# Exploring mutations in a minibinder against a YgjP-like protein

The target is a YgjP-like metallopeptidase domain-containing protein from Alphaproteobacteria.

Target sequence: MVSVELYAHRPSGSDLIEAQLEGWYKDRARGQFTARLVACADRFPDPQAIMPTGVIVRQMSARWGSMSAGGRLVLNRRLVQAAPHEIDCVIVHELCHRVHHHHGPEFYKLLTRIMPDWTKRKVSLEKRLV

Starting binder sequence: VEKARRELEDSQRKFARELRRLRRARRRIAAKGVFTPEDEREEDDLRSSVMTHRAVAPYFRRRFERAVAAA

The two are predicted to dock like this:
Amino acid sequence: MVSVELYAHRPSGSDLIEAQLEGWYKDRARGQFTARLVACADRFPDPQAIMPTGVIVRQMSARWGSMSAGGRLVLNRRLVQAAPHEIDCVIVHELCHRVHHHHGPEFYKLLTRIMPDWTKRKVSLEKRLV
Amino acid sequence: VEKARRELEDSQRKFARELRRLRRARRRIAAKGVFTPEDEREEDDLRSSVMTHRAVAPYFRRRFERAVAAA
């Protein structure tokens, strides 16, 4: 019992390598997602008004993305496997929440204006990763 | 032009602020000598914010430069 806890505080060489590789993949994912964020924000008439305070990459079970209360864009780690136009669909959807908090008519009017083909991109993403 | 300048300056201030927050968090963690899961999450979130603002600032710089060129 105590010996198991001591091992948890002393990672092996293999554990350190896996942590370093995970850090590299996470940083590369952030780089890719941030590049898509800038491209997506440029679609909006006022990019500063919708620009998130940060991009966070996390393992998520139920959704592709979210916008936190602090204005951080949270993206599912699995999106690294998606095509850029599918990633953009998720990002634009979340950026629209900076303007319209609820999924009402004004939200979908904005989403369709910014990205007219968003439904096709959503279907493509679901076929690829679901 | 003036709006674009404010946007650029705001993005630069945000980057500097997040960088200071990251450095402060790292100093605090080093001083206590223990690295908890909560510390790891805080540092990761701050690093993510710094990386994001580093990429966003050049975007607003380009917007400012375009606004100046169009004037």
């Amino acid at each position: 019992m105590v010996s198991v806890e001591l091992y948890a505080h002393r990672p092996s060489g293999s554990d350190l390598i896996e942590a370093q590789l995970e850090g590299w993949y996470k940083d590369r994912a952030r780089g890719q997602f941030t590049a898509r964020l800038v491209a997506c924000a440029d679609r909006f008439p006022d990019p500063q008004a919708i620009m998130p305070t940060g991009v966070i990459v996390r393992q998520m079970s139920a959704r592709w993305g979210s916008m936190s209360a602090g204005g951080r864009l949270v993206l599912n780690r699995r999106l690294v496997q998606a095509a850029p136009h599918e990633i953009d669909c998720v990002i634009v959807h979340e950026l629209c929440h900076r303007v319209h908090h609820h999924h009402g008519p004004e939200f979908y009017k904005l989403l369709t204006r910014i990205m007219p083909d968003w439904t096709k991109r959503k279907v493509s993403l679901e076929k690829r990763l679901v | 032009v003036e709006k674009a300048r404010r946007e650029l300056e705001d993005s630069q201030r945000k980057f500097a602020r997040e960088l200071r927050r990251l450095r402060r968090a790292r100093r605090r963690i080093a001083a206590k000598g223990v690295f908890t899961p909560e510390d790891e999450r805080e540092e990761d979130d701050l690093r993510s914010s710094v990386m994001t603002h580093r990429a966003v600032a050049p975007y607003f710089r380009r917007r400012f430069e375009r606004a100046v060129a169009a004037a």

All structures and binding outcomes described here are computed, not measured.

## Round 1: Glu7 to Met, Arg41 to Tyr

Glu7, in the binder's first helix, rests on target Gln48 near the similarly charged Asp46. Arg41, in the second helix, lies close to target Arg58.

The calculation disfavors the pair, and the starting design remains the current lead. The variant has no reliable placement on the target. Removing apparent charge repulsion is not enough here, though either mutation could be responsible.

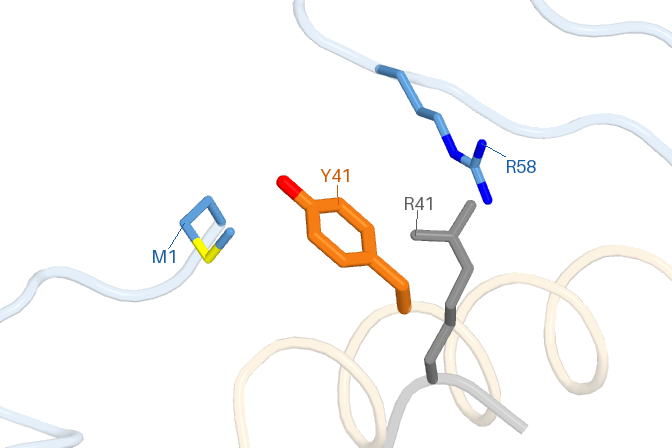
Arg41 to Tyr near target Met1 and Arg58, with the old side chain gray, the new one orange and target residues blue. These views use one predicted model apiece and draw its polar contacts as dashes; some don't hold up in repeat predictions, and the text doesn't count them.

## Round 2: Tyr59 to Arg

Tyr59, in the binder's second helix, nestles against target Val38, Asp42, Pro47 and Met51, and hydrogen-bonds to Asp42.

The predicted loss is large, and the mutation is dropped. No dependable complex emerges. Arginine could in principle pair with Asp42, but it probably cannot replace an aromatic ring among these mostly nonpolar neighbors.

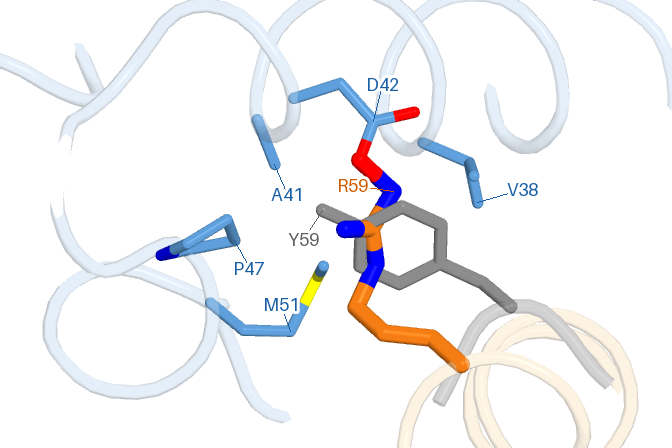
Tyr59 to Arg among target Val38, Ala41, Asp42, Pro47 and Met51.

## Round 3: Arg41 to Ile

This mutation removes the binder's positive charge beside target Arg58, with no accompanying change.

It is expected to reduce affinity, so Arg41 stays. The binder's position becomes uncertain, and the original contacts do not explain why. Nearby like charges are not always a defect that substitution will repair.

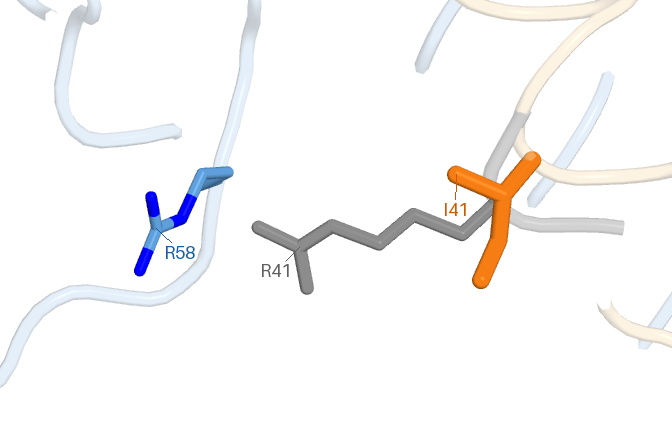
Arg41 to Ile beside target Arg58.

## Round 4: Phe60 to Pro

Phe60, in the binder's second helix, lies against target Gln48 and Met51.

The modelled interface deteriorates sharply, and the current lead stands. The variant finds no convincing binding mode. Proline lacks both the aromatic surface and the backbone NH used in helical hydrogen bonding, so packing and helix shape may both suffer.

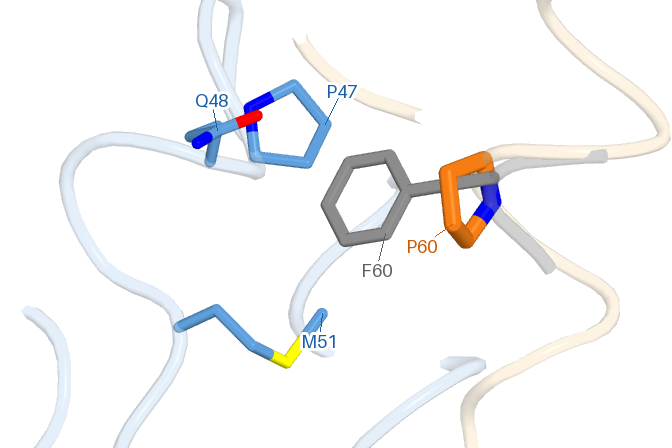
Phe60 to Pro, superimposed on the earlier design's pose, with target Pro47, Gln48 and Met51.

## Round 5: Arg47 to Leu, Ser48 to Gly, Met51 to Val

These second-helix residues surround target Arg30. Binder Arg47 brings a like charge near it while forming a salt bridge with target Asp27. Binder Ser48 and Met51 both touch Arg30, the serine adding a hydrogen bond.

The combination is predicted to boost binding and becomes the current lead. Leu47 and Val51 rest against Arg30, while Gly48 only grazes target Arg30, Gly54 and Val55. Nonpolar packing without charge repulsion may outweigh the lost polar bonds, but no single mutation can be credited.

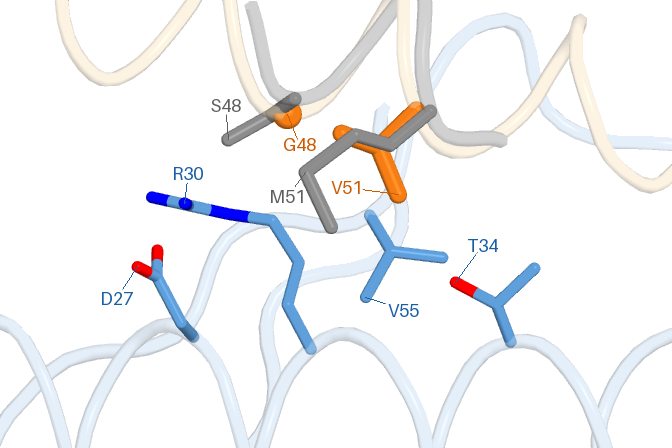
Ser48 to Gly and Met51 to Val with target Asp27, Arg30, Thr34 and Val55.

## Round 6: Gly48 to Trp

Binder Gly48, in light contact with target Arg30, Gly54 and Val55, gives way to the largest side chain.

Tryptophan is strongly disfavored by the calculation, and glycine is retained. The resulting complex is too uncertain to interpret. Most likely the helix passes too close to the target here to accommodate an indole ring.

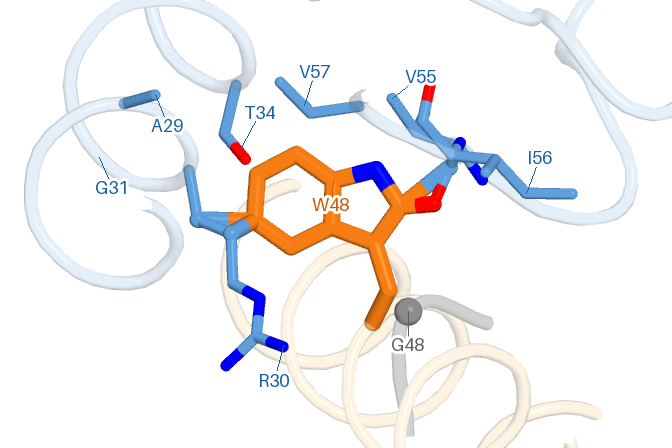
Gly48 to Trp amid target residues including Arg30, Thr34, Val55 and Ile56.

## Round 7: Leu19 to Asn, Leu47 to Val, Tyr59 to Asn

In the binder, first-helix Leu19 has no lasting target contact, Leu47 leans on target Arg30, and Tyr59 occupies the target patch around Val38 and Asp42.

A large predicted loss rules out the set. The binder can no longer be placed reliably. Losing the Tyr59 ring is a plausible cause, given round 2, although the other mutations may contribute.

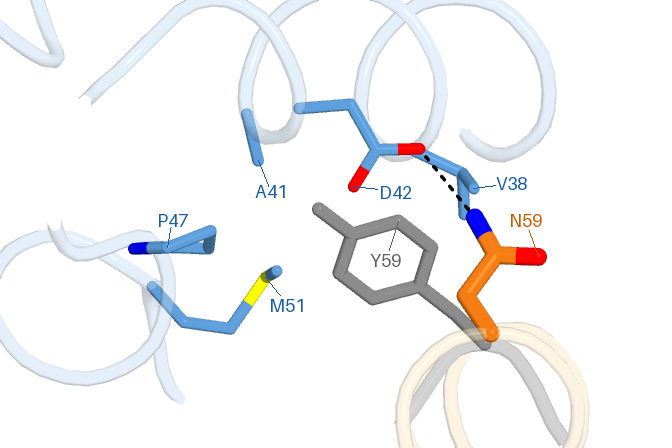
Tyr59 to Asn with target Val38, Ala41, Asp42, Pro47 and Met51.

## Round 8: Glu7 to His, Asp10 to Tyr, Asp45 to Tyr

On the binder's first helix, Glu7 touches target Gln48 and Asp10 hydrogen-bonds to it. On the second, Asp45 contacts target Ile56 and forms a salt bridge with Arg58.

Predicted binding is essentially unchanged, so the current lead is kept. His7 still touches Gln48, Tyr10 has no consistent partner, and Tyr45 packs against and hydrogen-bonds to target Arg72. Among other shifts, binder Glu40 gains a salt bridge to target Lys26, while binder Ser49 loses its hydrogen bond to the target Thr53 backbone. Gains and losses may simply cancel.

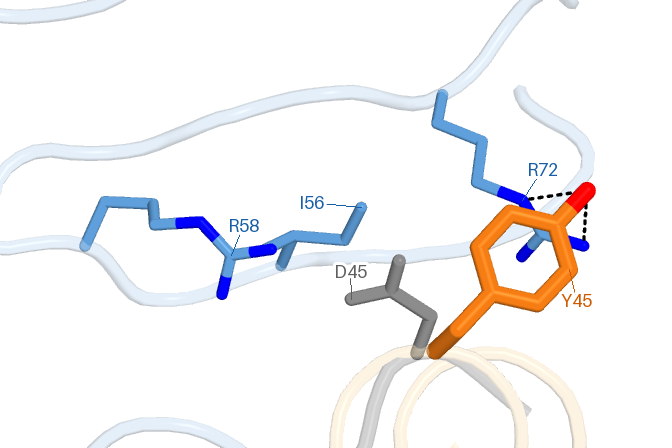
Asp45 to Tyr with target Ile56, Arg58 and Arg72.

## Round 9: Glu43 to Arg, Asp45 to Glu, Tyr59 to Glu

All three sit in the binder's second helix. Glu43 has no regular target partner, Asp45 meets target Ile56 and Arg58, and Tyr59 hydrogen-bonds to target Asp42 within a largely nonpolar patch.

Together, the mutations are expected to reduce affinity greatly and are discarded. No trustworthy bound arrangement is found. Glu59 would remove the ring and put a negative charge beside Asp42, making it a likely, though unisolated, cause.

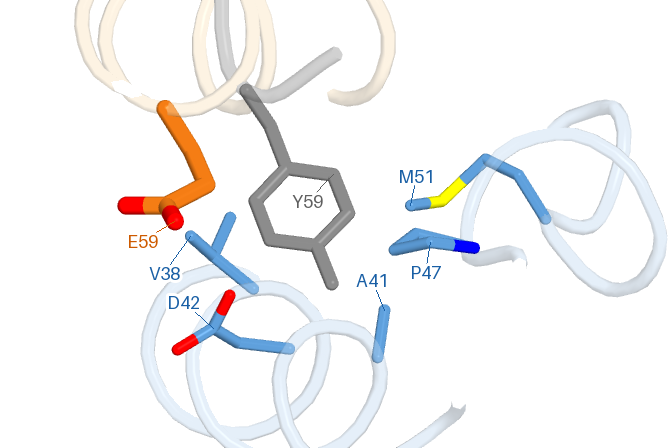
Tyr59 to Glu with target Val38, Ala41, Asp42, Pro47 and Met51.

## Round 10: Phe60 to Leu

In the current lead, Phe60 presses against target Pro47, Gln48 and Met51.

Leucine is predicted to diminish binding severely, so Phe60 remains. The variant's contacts cannot be assigned with confidence. Since leucine is hydrophobic and suits helices, the result suggests that this site needs phenylalanine's size or flat shape as well.

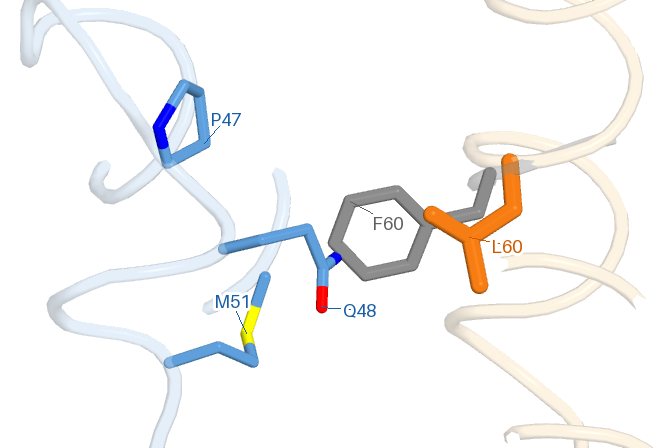
Phe60 to Leu beside target Pro47, Gln48 and Met51.

## Round 11: Leu47 to Thr, Arg63 to Gly

Binder Leu47 contacts target Arg30, while Arg63, farther along the second helix, lies against target Pro47.

The calculation heavily disfavors this pair, and the current lead is unchanged. The docking becomes ill-defined. Both replacements offer less packing surface and are poorer helix formers, either of which could explain the result.

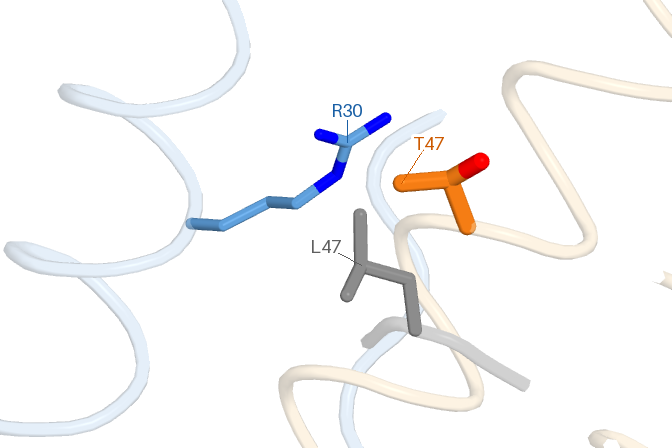
Leu47 to Thr next to target Arg30.

## Round 12: His53 to Lys

His53, in the binder's second helix, hydrogen-bonds to the backbone of target Thr53.

The result is a large predicted loss, and histidine stays. No clear binding geometry emerges. Lysine can also donate hydrogen bonds, but its long, charged side chain may fit poorly where a compact ring approaches the target backbone.

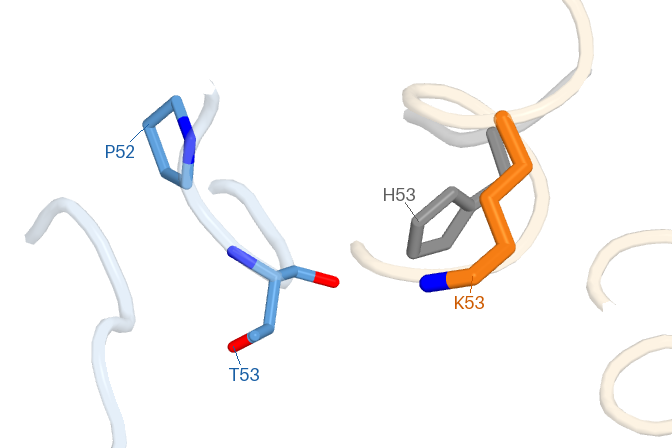
His53 to Lys with target Pro52 and Thr53.

## Round 13: Glu18 to Tyr

Glu18 sits in the binder's first helix and makes no persistent contact with the target.

The modelled interface improves, and Tyr18 joins the current lead. The tyrosine just brushes target Thr53, while binder Asp44 gains a salt bridge to target Arg58. With so little direct contact, the benefit may be indirect, perhaps through a shift in how the helices sit.

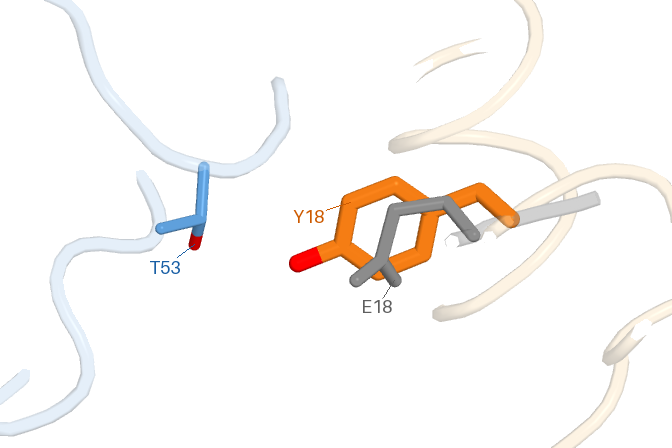
Glu18 to Tyr near target Thr53.

## Round 14: Tyr18 to Val, Arg41 to Ser, Phe60 to Tyr

Binder Tyr18 skims target Thr53, Arg41 lies near target Arg58, and Phe60 covers target Pro47, Gln48 and Met51.

Predicted binding falls steeply, and none of the mutations is kept. The model cannot settle on a complex. An added hydroxyl at position 60 might crowd the packing, but positions 18 and 41 also influence the prediction when changed alone, so the cause is unresolved.

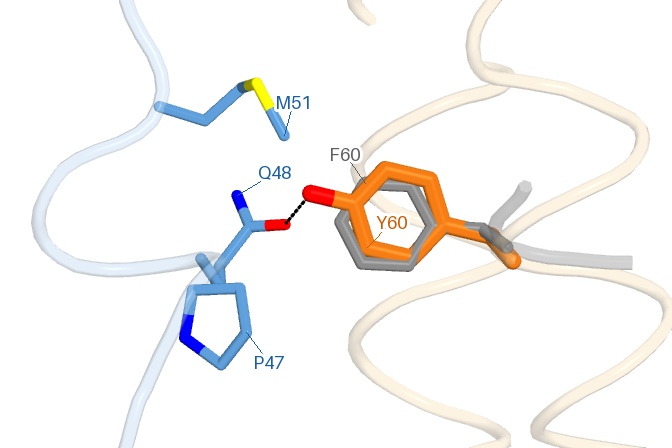
Phe60 to Tyr with target Pro47, Gln48 and Met51.

## Round 15: Ser49 to Tyr, His53 to Phe, Arg63 to Tyr

Along the binder's second helix, Ser49 and His53 hydrogen-bond to the backbone of target Thr53, and Arg63 touches target Pro47.

The modelled interface deteriorates badly, leaving the current lead in place. No credible placement remains. Tyrosine may be too bulky for serine's position, and phenylalanine cannot reproduce histidine's hydrogen bond, but the individual effects are unknown.

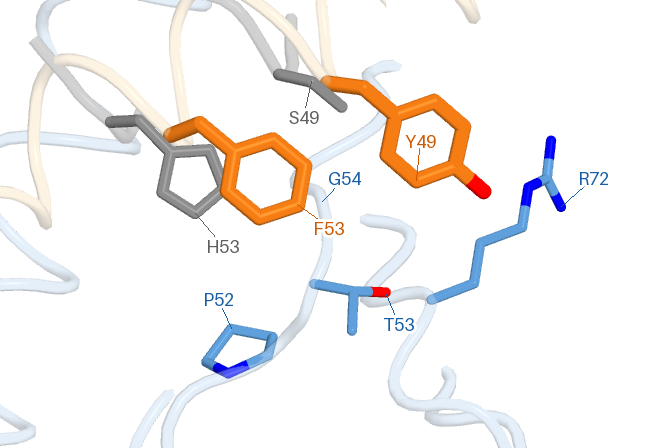
Ser49 to Tyr and His53 to Phe with target Pro52, Thr53, Gly54 and Arg72.

## Round 16: Phe35 to Arg, Ala57 to Val

Phe35 lies in the binder's connecting loop and Ala57 in its second helix. Neither engages the target consistently.

The pair is expected to enhance affinity and is carried into the current lead. Neither new residue has a stable target contact, while binder His53 trades its backbone hydrogen bond for packing against target Thr53. These contacts do not explain the predicted gain; an effect on the binder's own fold is possible.

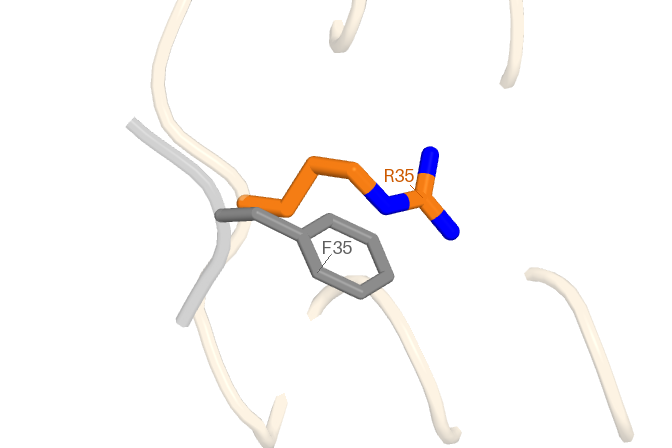
Phe35 to Arg, with no target residue close enough to be drawn.

## Round 17: Glu7 to Thr, Leu19 to Phe

In the binder's first helix, Glu7 touches target Gln48 near the negative Asp46, whereas Leu19 has no sustained target contact.

The calculation shows no clear preference, and the pair is not adopted. Thr7 touches and hydrogen-bonds to Gln48, but binder Asp10 loses its own bond to that residue. Phe19 gains no target partner. One hydrogen bond appears to substitute for another.

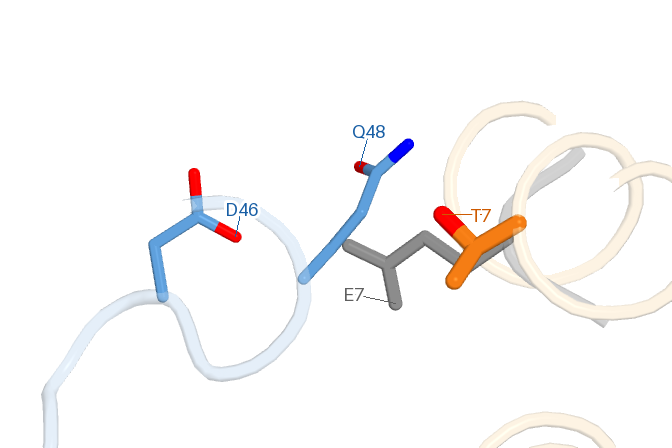
Glu7 to Thr with target Asp46 and Gln48.

## Round 18: Arg41 to Trp, Leu47 to Lys, Ala55 to Gly

On the binder's second helix, Arg41 neighbors target Arg58, Leu47 rests on target Arg30, and Ala55 lightly touches target Thr34 and Val38.

A large predicted loss follows, and the current lead is retained. Trp41 only grazes Arg58, and Gly55 keeps alanine's faint contacts. Lys47 forms a salt bridge with target Asp27 but packs its positive side chain against Arg30, while binder Asp45 gains a salt bridge to target Arg72. Renewed repulsion and a helix loosened by glycine may outweigh the new bridges, and losing Arg41 may also matter.

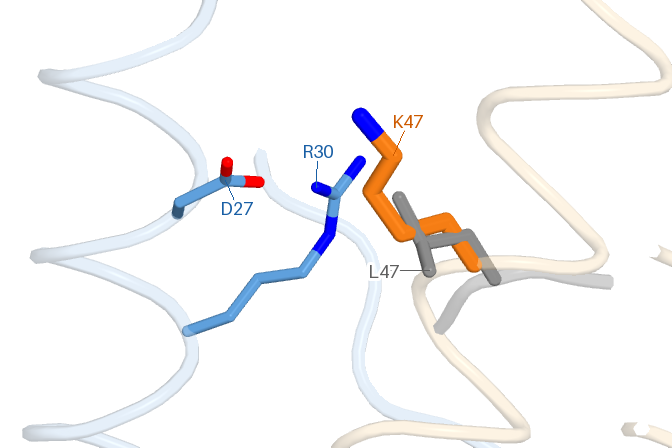
Leu47 to Lys with target Asp27 and Arg30.

## The final design

The best design comes from round 16 and is strongly favored over the start by the calculation. It carries Glu18 to Tyr, Phe35 to Arg, Arg47 to Leu, Ser48 to Gly, Met51 to Val and Ala57 to Val, and its interface is predicted with confidence.

Final binder sequence: VEKARRELEDSQRKFARYLRRLRRARRRIAAKGVRTPEDEREEDDLLGSVVTHRAVVPYFRRRFERAVAAA

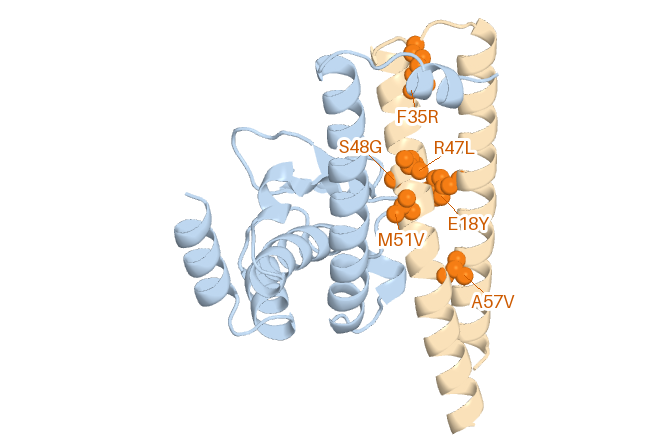
The whole final complex, with the target pale blue, the binder pale orange and side chains that differ from the start as orange spheres.

## What this target wants from a binder

The predictions favor an interface carried mainly by the binder's second helix. At one end, aromatic Tyr59 and Phe60 cover the target surface around Val38, Pro47 and Met51, with the tyrosine hydrogen-bonding to target Asp42. Binder Val56 and Arg63 extend this packing.

In the middle, binder Ser49 and Thr52 hydrogen-bond to the target backbone, and histidine is preferred to lysine at position 53. Around target Arg30, the favored combination is nonpolar Leu47 and Val51 with tiny Gly48. Nearby, binder Asp44 pairs with target Lys26 and Arg30, and binder Asp45 with target Arg58.

Outside this core, the predictions favor Tyr18 and the Arg35 and Val57 pair, while binder positions 7, 10 and 45 tolerate some combined changes. They argue against replacing Tyr59, Phe60 or Arg41, against bulk at position 48 and, less certainly, against positive charge at position 47.